# Mutating a nanobody against an Emcibacter MarR family regulator

The target, a MarR family transcriptional regulator from Emcibacter: MKDPDNNRQKRGGRVTGRREPMIKKNKKTAIGDITPQEARAMVLVQNVLALRHRLYRMASEAAPDHNLKSSELALIVSLGRNGTQSMSDLAKACFFSPPNATYIVSSLEKKGLVKRERSDKSSRVVYVNLTPAGEAVFETAFPQIVAKFRTFFDKRLSLEQMDYLELLLGQLVSD

The starting nanobody (VHH): EVQLVESGGGVVQPGGSLRLSCVASRILVSKVAMAWYRQTPGNQRDWLATINSKGYLNYADSVKGRFTVSRDNAKNTVYLQMNSLRPEDTALYYCRDRGFGYWGQGTLVTVSS

Predicted starting complex, target first:
């Protein structure tokens, strides 16, 4: 079963090249019109989503080497990086819906790569851990993924640009 | 940049105990998952134990019940208490930051009579 969230993001790639601005630009405040600031926000959103998709696909290239689907590898990487997580935290970290996260965890458990711990001490929280086999997958796949990301950024951005991008993204994702 | 410095290795007899320390700089051990590994010559590093930012612990079956991971946030240090040591525990021991992937240089543990 494929990860349906990835299929939902089949929007086109980022816009390349710039269109010349109109000779006159007026700030619009009328109902029904998009202001230049609103238009820029939509371009930024589009580009962030396209980048997220591209990075996800790059990381996913390691999945077939381990007989895993892309979503399964993502879950293993999250558990490897963060250690034990509740089902809800794991779903949030991987951007999966709760039912999809449960399905993927069940699949990985059948493969012997993760283990669920359900506290029957009146707790409804389910925790997920990597098994030793899951740890071995993480240890092989994670360096491959990191190397792909390093190469991707190194080819496209200078060190100064990466520093600035890191700062800006940090501002946007924090409260 | 992040630095991880292990210490506490040495020579010990079978059945003995050692406590390893991993002092971190430029990261907070309370904010990331930290793990211990070991490596024998010619082999890959084996995962032994993890303590995550919320304090949850996970151990490899080979060391469960004998090894304990703990952390002292004030000293920014992670520990590996090793009890009931066996000759097959002889290895180079590493700590690792799982969030960013930094490794220490390792500390040698030798278990022999």
């Amino acid at each position: 079963m494929k990860d349906p969230d990835n299929n939902r993001q089949k929007r086109g790639g980022r816009v390349t090249g710039r269109r010349e601005p109109m000779i006159k630009k007026n700030k619009k405040t009328a109902i029904g019109d998009i202001t230049p600031q609103e238009a820029r926000a939509m371009v930024l959103v589009q580009n962030v989503l396209a980048l997220r998709h591209r990075l996800y696909r790059m990381a996913s290239e390691a999945a077939p080497d381990h007989n895993l689907k892309s979503s399964e590898l993502a879950l293993i990487v999250s558990l490897g990086r963060n250690g034990t997580q509740s089902m809800s935290d794991l779903a949030k970290a991987c951007f999966f819906s709760p039912p999809n996260a449960t399905y993927i965890v069940s699949s990985l458990e059948k493969k012997g790569l993760v283990k669920r711990e359900r506290s029957d001490k009146s707790s409804r929280v389910v925790y997920v851990n990597l098994t030793p086999a899951g740890e071995a997958v993480f240890e092989t796949a994670f360096p491959q993924i990191v190397a792909k990301f390093r190469t991707f950024f190194d080819k496209r951005l200078s060190l100064e640009q990466m520093d600035y991008l890191e700062l800006l993204l940090g501002q946007l994702v924090s409260d | 940049e992040v630095q991880l410095v292990e210490s506490g290795g040495g020579v010990v007899q079978p059945g003995g105990s050692l406590r390893l320390s991993c002092v971190a700089s430029r990261i907070l051990v309370s904010k990331v998952a930290m793990a211990w590994y070991r490596q024998t010559p010619g082999n890959q590093r084996d995962w032994l134990a993890t303590i995550n930012s919320k304090g949850y612990l996970n151990y490899a079956d080979s060391v469960k019940g004998r090894f304990t991971v703990s952390r002292d946030n004030a000293k920014n240090t992670v520990y590996l208490q090793m009890n009931s040591l066996r000759p097959e525990d002889t290895a180079l021991y590493y700590c690792r930051d799982r969030g960013f992937g930094y490794w220490g240089q390792g500390t040698l543990v030798t278990v022999s009579s």

The site comprised target residues Gly80 to Thr84, Asp89, the strand around Tyr127 to Leu130, and the helix bearing Glu135, Phe138 and Glu139. Numbering is sequential along each chain, and all mutations are in the binder. Structures and binding effects alike were computed, and none was tested experimentally.

## Ala33 to Trp, Asn52 to Gln, Arg98 to Ala

Ala33 in CDR1 rested on target Asn82, and Asn52 in CDR2 hydrogen-bonded to the target's Thr84 backbone. Arg98 in CDR3 contacted target Gly80, Arg81, Glu135 and Phe138. The binder bearing Trp33, Gln52 and Ala98 was predicted to underperform the incumbent, here the starting design, by far. No reliable pose emerged. Crowding by tryptophan and loss of the arginine were both plausible causes.

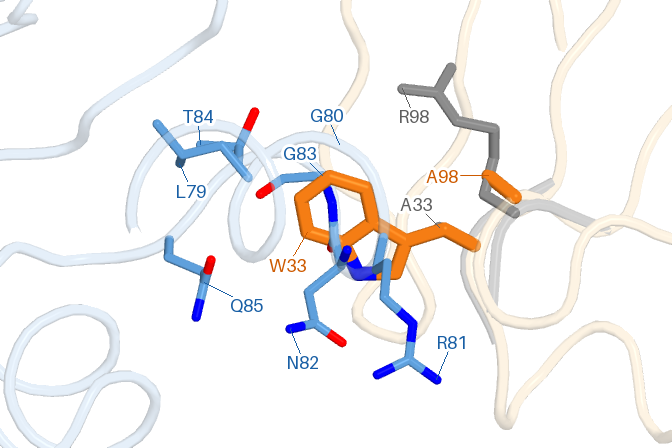
Arg98 to Ala and Ala33 to Trp on the earlier pose near target Leu79 to Gln85, with old side chains gray, new ones orange and target residues blue. The close-ups each come from a single predicted structure, whose polar contacts are dashed; the text counts only contacts that most of the models share.

## Asn58 to Lys

Asn58 in CDR2 hydrogen-bonded to the backbone of target Leu130. Against the target, the Lys58 variant performed better in the model than the incumbent, and replaced it. The lysine lay against target Asn129, while framework Tyr37 lost its packing against target Glu139. A positive charge may have suited the neighborhood of target Glu135, though no salt bridge appeared here.

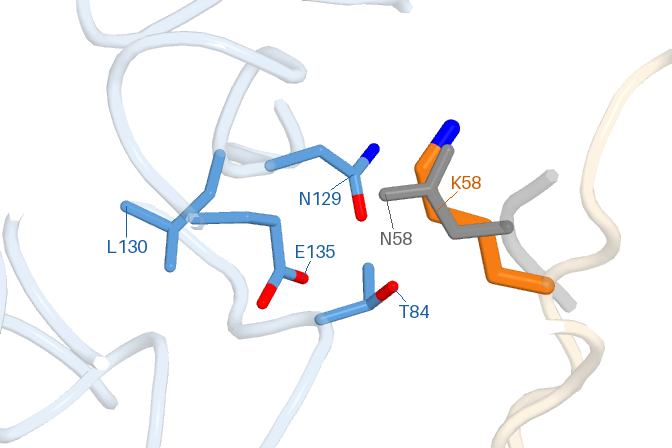
Asn58 to Lys, with target Asn129, Leu130 and Glu135.

## Tyr56 to Leu, Lys58 to Gln, Arg98 to Asn

In CDR2, Tyr56 lay against target Thr84 and Tyr127, and Lys58 against Asn129. Arg98 paired with target Glu135 and Glu139. Substituting Leu56, Gln58 and Asn98 was expected to weaken binding greatly. The binder could not be placed reliably, perhaps because it had shed an aromatic ring and two positive charges.

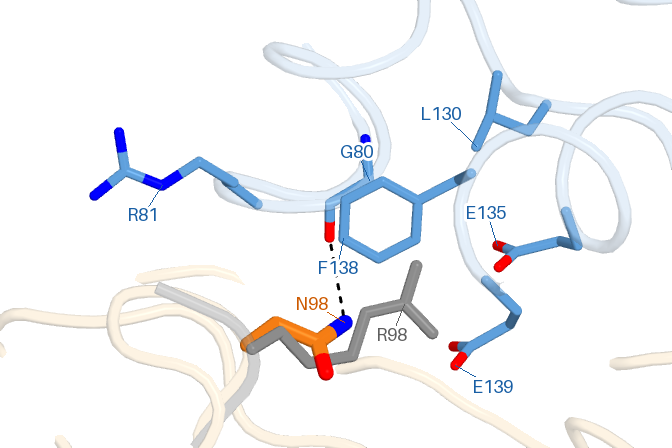
Arg98 to Asn, with target Gly80, Glu135, Phe138 and Glu139.

## Ala33 to Asn, Gly99 to Ser, Phe100 to Ile

Ala33 touched target Asn82. In CDR3, the Gly99 backbone hydrogen-bonded to target Arg81, and Phe100 grazed target Arg81 and Phe142. When Asn33, Ser99 and Ile100 were introduced, predicted binding improved, and all three were carried forward.

Asn33 hydrogen-bonded to the target's Gly80 backbone and lay against Arg81 and Asn82. Ser99 added a bond to the target's Arg81 backbone, while Ile100 stayed peripheral. Lys58 traded target Asn129 for a salt bridge with Glu135. Small polar side chains probably helped by satisfying exposed backbone groups, although no mutation was isolated.

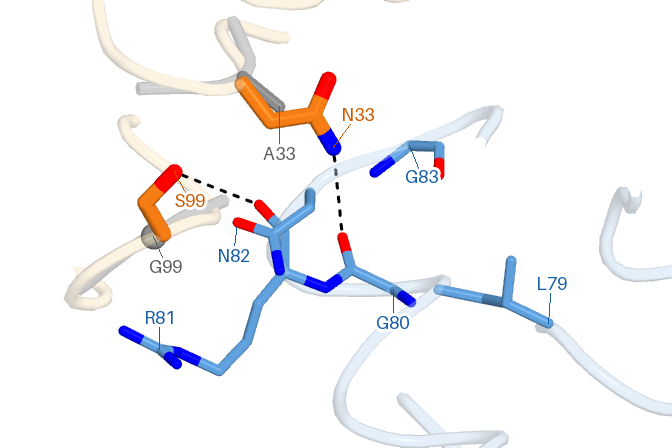
Ala33 to Asn and Gly99 to Ser, with target Gly80, Arg81 and Asn82.

## Asn33 to Lys, Tyr56 to Trp, Arg98 to Thr

Asn33 and Arg98 both hydrogen-bonded to the target's Gly80 backbone, and Tyr56 to target Tyr127. The binder bearing Lys33, Trp56 and Thr98 fell far short of the incumbent in the prediction and had no dependable pose. Threonine probably could not match arginine's reach or charge, and the two larger residues may have fitted poorly.

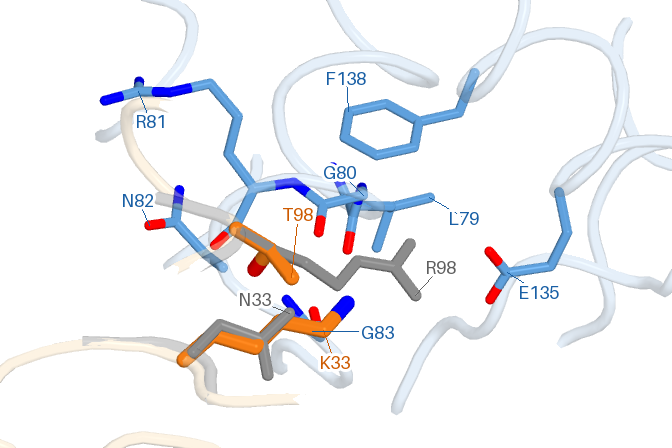
Asn33 to Lys and Arg98 to Thr on the earlier pose, with target Gly80, Asn82 and Glu135.

## Leu28 to Thr, Val32 to Asn, Tyr56 to Phe

Leu28 and Val32 in CDR1 had no consistent target contact. Tyr56 lay against target Thr84 and Tyr127, hydrogen-bonding to the latter. The variant with Thr28, Asn32 and Phe56 was predicted to perform better than the incumbent and took its place.

Phe56 kept the packing without the hydrogen bond, suggesting that the hydroxyl was dispensable, and neither new CDR1 residue engaged the target. Arg98 gained a salt bridge to target Glu139, while Tyr37 lost packing there and Lys58 lost a bond to target Leu130. These three contacts came and went among the models, so they did not clearly explain the gain.

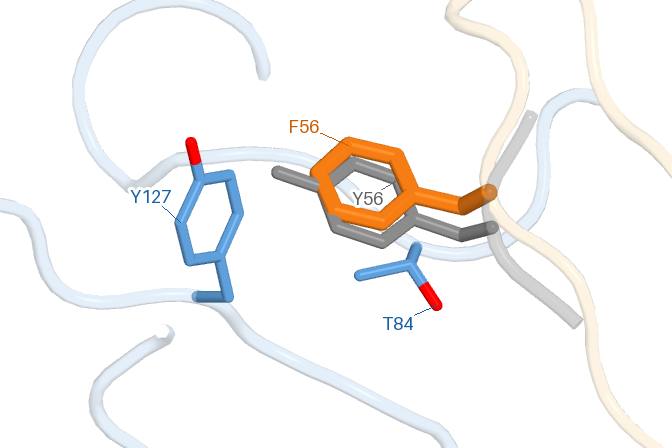
Tyr56 to Phe, with target Thr84 and Tyr127.

## Arg96 to Tyr

Arg96 in CDR3 formed a salt bridge with target Glu139. Mutating it to Tyr was expected to weaken binding. The tyrosine only brushed target Phe142, so the lost charge pair was the likely cost.

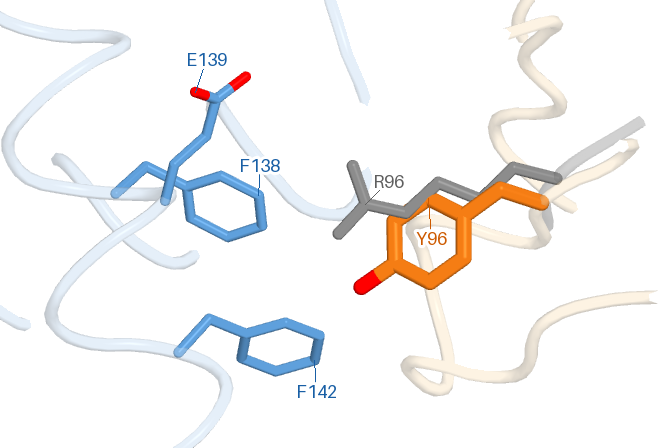
Arg96 to Tyr, with target Phe138, Glu139 and Phe142.

## Phe56 to Ser, Arg96 to Trp, Ser99 to Ile

Phe56 sat against target Thr84 and Tyr127, Arg96 paired with target Glu139, and Ser99 bonded to target Arg81. When Ser56, Trp96 and Ile99 were introduced, predicted binding declined sharply. No trustworthy pose resulted, possibly because a ring, a charge and a hydroxyl left their partners together.

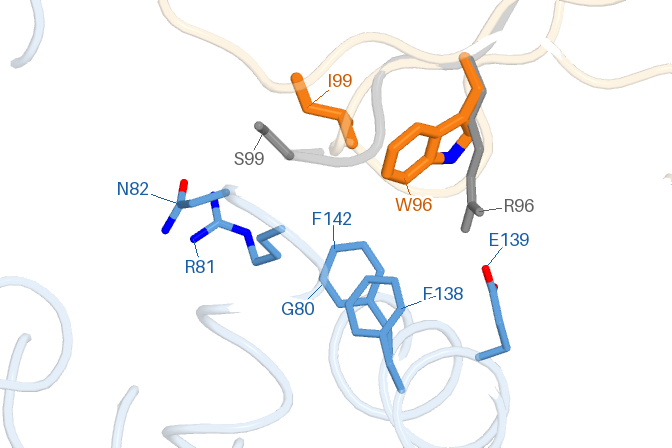
Arg96 to Trp and Ser99 to Ile on the earlier pose, with target Arg81, Glu139 and Phe142.

## Arg26 to Lys

Arg26 in CDR1 formed a salt bridge with target Glu166. The binder bearing Lys26 was predicted to perform like the incumbent and was not adopted. The lysine made no lasting contact, which suggested that this bridge contributed little.

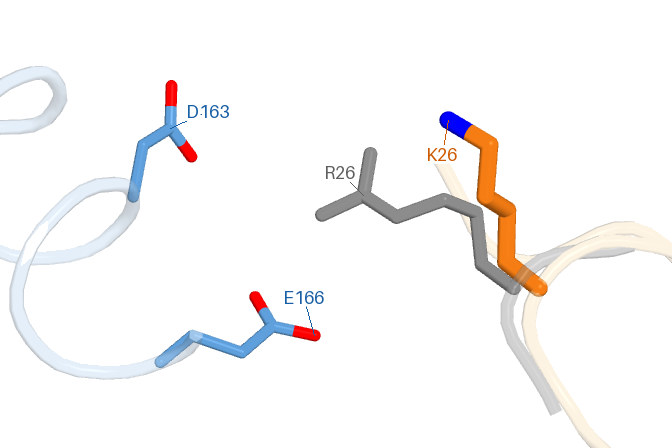
Arg26 to Lys, with target Asp163 and Glu166.

## Phe56 to Arg, Ser99 to Ala, Ile100 to Phe

Phe56 rested on target Thr84 and Tyr127, Ser99 bonded to target Arg81, and Ile100 skimmed target Phe142 and Val146. The variant with Arg56, Ala99 and Phe100 performed far worse than the incumbent in the model. Arg56 kept the same neighbors and Phe100 made only light contact, while Ala99 retained just the bond from its own backbone. Losing the serine hydroxyl or replacing a ring with a charge may have been responsible.

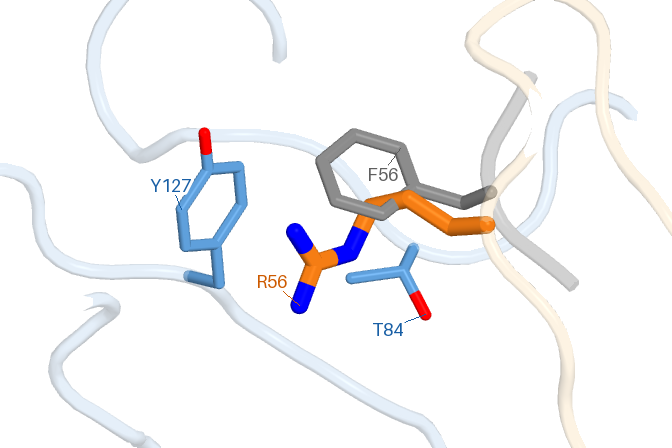
Phe56 to Arg, with target Thr84 and Tyr127.

## Asn33 to Ser, Asn52 to His, Arg98 to Lys

Asn33 bonded to the target backbone at Gly80, and Asn52 at Asn82 and Thr84. Arg98 linked target Gly80, Glu135, Phe138 and Glu139. Substituting Ser33, His52 and Lys98 was expected to weaken binding severely, and the pose was uncertain. Lysine keeps the charge but lacks arginine's flat, multiply bonding guanidinium group. That may have mattered, as may either lost asparagine.

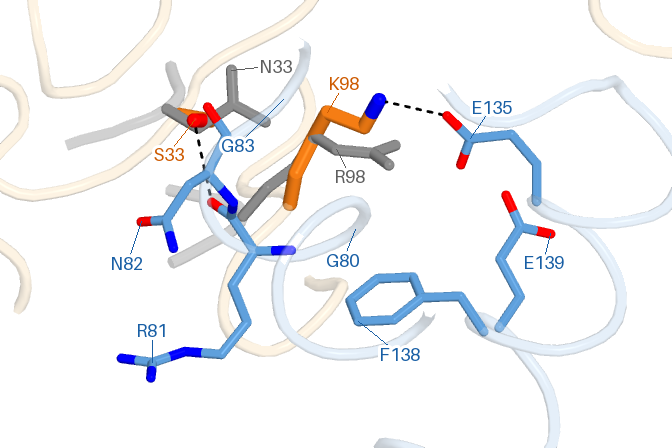
Arg98 to Lys and Asn33 to Ser, with target Gly80, Asn82, Glu135 and Glu139.

## Gly101 to Asp

Gly101 in CDR3 scarcely reached target Phe142. When Asp was introduced there, predicted binding held steady, and the incumbent stayed. Asp101 lay against Phe142, but a carboxylate probably gained little from a nonpolar ring. Arg98 also gained packing on target Gly80 and lost its bridge to Glu139.

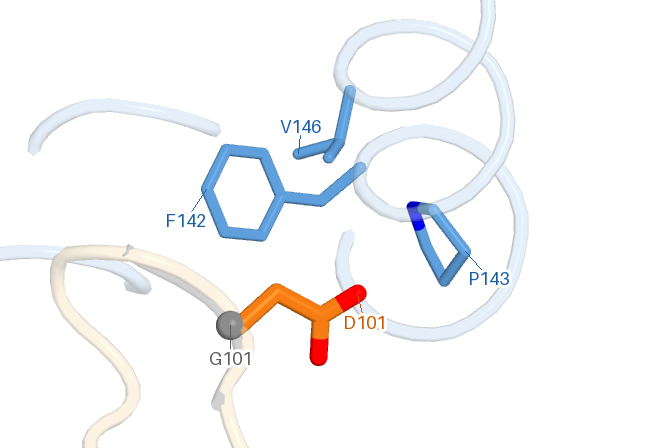
Gly101 to Asp, with target Phe142, Pro143 and Val146.

## Asn33 to Ser, Arg96 to Thr, Ile100 to Leu

Asn33 contacted target Gly80 through Asn82, Arg96 paired with target Glu139, and Ile100 grazed target Phe142 and Val146. The binder bearing Ser33, Thr96 and Leu100 was predicted to underperform the incumbent by a wide margin. Ser33 bonded to the target's Arg81 backbone instead of Gly80, Leu100 brushed Arg81, and Thr96 had no stable partner. The missing salt bridge probably contributed, as with Tyr96.

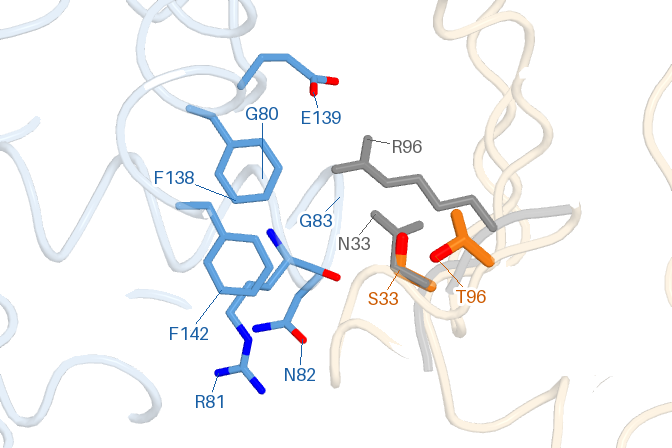
Asn33 to Ser and Arg96 to Thr, with target Gly80, Arg81 and Glu139.

## Asn52 to Gln, Arg98 to Gly, Ile100 to Gly

Asn52 bonded to the target's Asn82 and Thr84 backbone, Arg98 spanned target Gly80 and the acidic helix, and Ile100 lay near target Phe142. The variant with Gln52, Gly98 and Gly100 performed far worse than the incumbent in the prediction, with no convincing pose. Besides removing the arginine, the glycines may have made CDR3 too flexible.

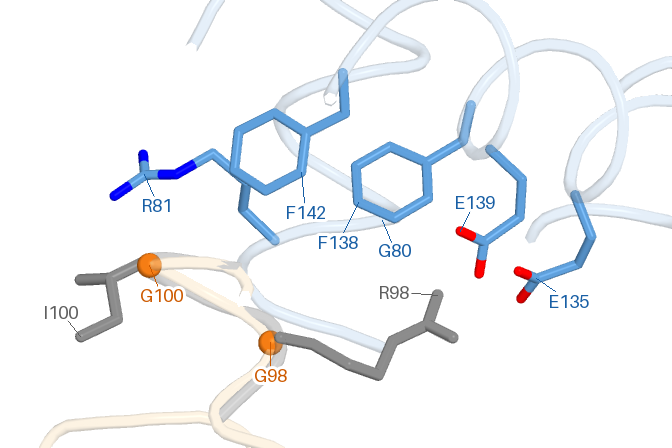
Arg98 to Gly and Ile100 to Gly on the earlier pose, with target Gly80, Glu135 and Phe142.

## Arg26 to Asp, Asn52 to Leu, Arg96 to Ile

Arg26 and Arg96 paired with target Glu166 and Glu139 respectively, and Asn52 bonded to the target backbone. Substituting Asp26, Leu52 and Ile96 was expected to weaken binding greatly. The model settled on no reliable placement. The nonpolar side chains presumably left polar partners unsatisfied, and Asp26 may have repelled target Glu166.

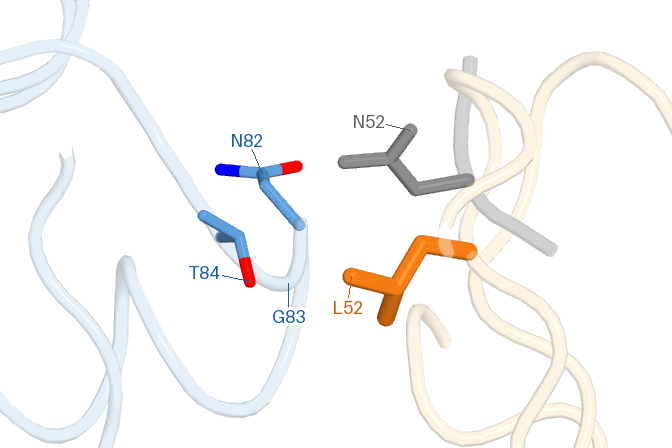
Asn52 to Leu, with target Asn82, Gly83 and Thr84.

## Phe56 to Tyr, Ser99 to Glu, Ile100 to Arg

Phe56 touched target Thr84 and Tyr127, Ser99 bonded to target Arg81, and Ile100 skimmed target Phe142 and Val146. When Tyr56, Glu99 and Arg100 were introduced, computed binding declined steeply. Tyr56 regained its bond to target Tyr127. Glu99 lay against target Arg81 but lacked serine's bond to that residue's backbone, Arg100 grazed target Phe142, and Arg98 lost its bridge to target Glu139. Earlier incumbents had carried Tyr56, so the long, charged CDR3 residues were the likelier cause.

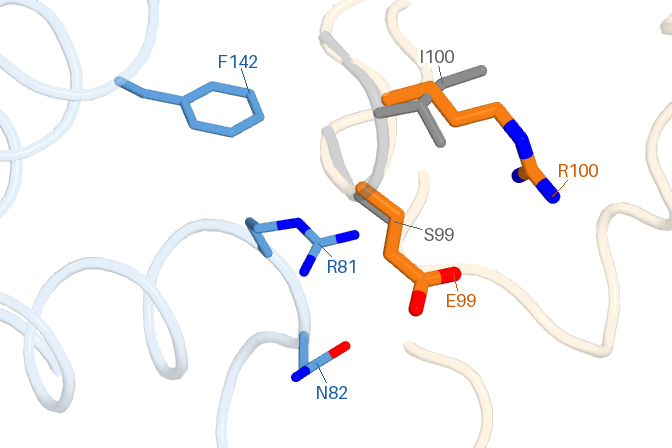
Ser99 to Glu and Ile100 to Arg, with target Arg81, Asn82 and Phe142.

## Arg26 to Lys, Asn33 to Thr, Phe56 to Ser

Arg26 paired with target Glu166, Asn33 bonded to target Gly80, and Phe56 rested on target Thr84 and Tyr127. The binder bearing Lys26, Thr33 and Ser56 was predicted to trail the incumbent badly. Lys26 lost the bridge, Thr33 bonded to the target backbone at Arg81 and Asn82 instead, and Ser56 hardly reached Thr84. Because Lys26 alone had been neutral, the lost ring or the shifted bonds probably explained the drop.

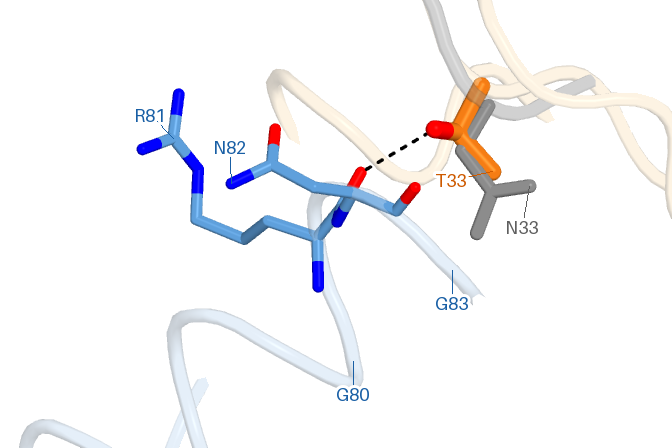
Asn33 to Thr, with target Gly80, Arg81 and Asn82.

## Arg26 to Gly, Arg98 to Gly, Ile100 to Val

Arg26 paired with target Glu166, Arg98 with target Glu135 and Glu139, and Ile100 lightly touched target Phe142 and Val146. The variant with Gly26, Gly98 and Val100 performed far worse than the incumbent in the model and could not be positioned with confidence. Losing Arg98 was the likeliest reason, since the other two positions appeared peripheral.

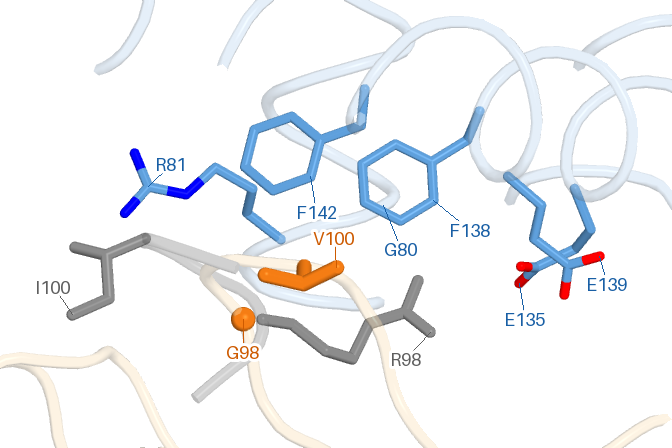
Arg98 to Gly and Ile100 to Val, with target Gly80, Glu135, Glu139 and Phe142.

## The final design

The best design carried Leu28 to Thr, Val32 to Asn, Ala33 to Asn, Tyr56 to Phe, Asn58 to Lys, Gly99 to Ser and Phe100 to Ile. It was predicted to bind far better than the start, through a confidently modeled interface.

Its sequence: EVQLVESGGGVVQPGGSLRLSCVASRITVSKNNMAWYRQTPGNQRDWLATINSKGFLKYADSVKGRFTVSRDNAKNTVYLQMNSLRPEDTALYYCRDRSIGYWGQGTLVTVSS

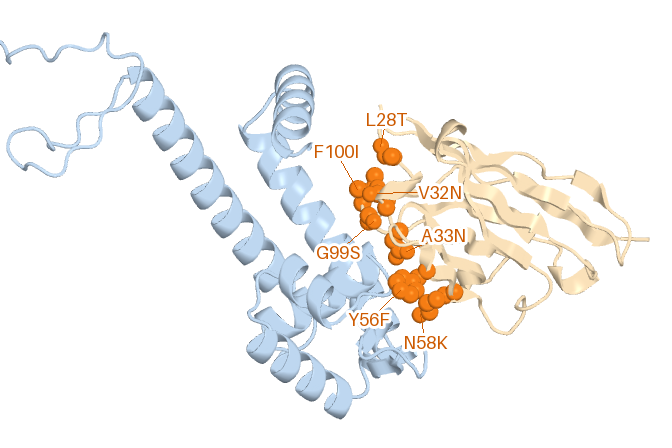
The final complex, with the target pale blue, the binder pale orange and the mutated side chains as orange spheres.

## What the predictions favored

The predictions favored arginines at binder positions 96 and 98, facing the target's Glu135 and Glu139 helix. Arg98 also reached target Gly80 and Phe138. Every design lacking it fared far worse, even with lysine, although it was never mutated alone. Binder Lys58 helped on its own, while Lys54, paired with target Asp89, was never varied.

Along the target backbone from Gly80 to Thr84, the models preferred compact hydrogen-bonding side chains: binder Asn33, Asn52 and Ser99. Against target Thr84 and Tyr127, they preferred a Phe or Tyr ring at binder position 56. These preferences rested on combined mutations.

Binder positions 26 and 101 each tolerated the single mutation tried. The predictions argued against removing either CDR3 arginine, putting bulky residues at 33, 52 or 99, or trading the ring at 56 for a small or charged side chain.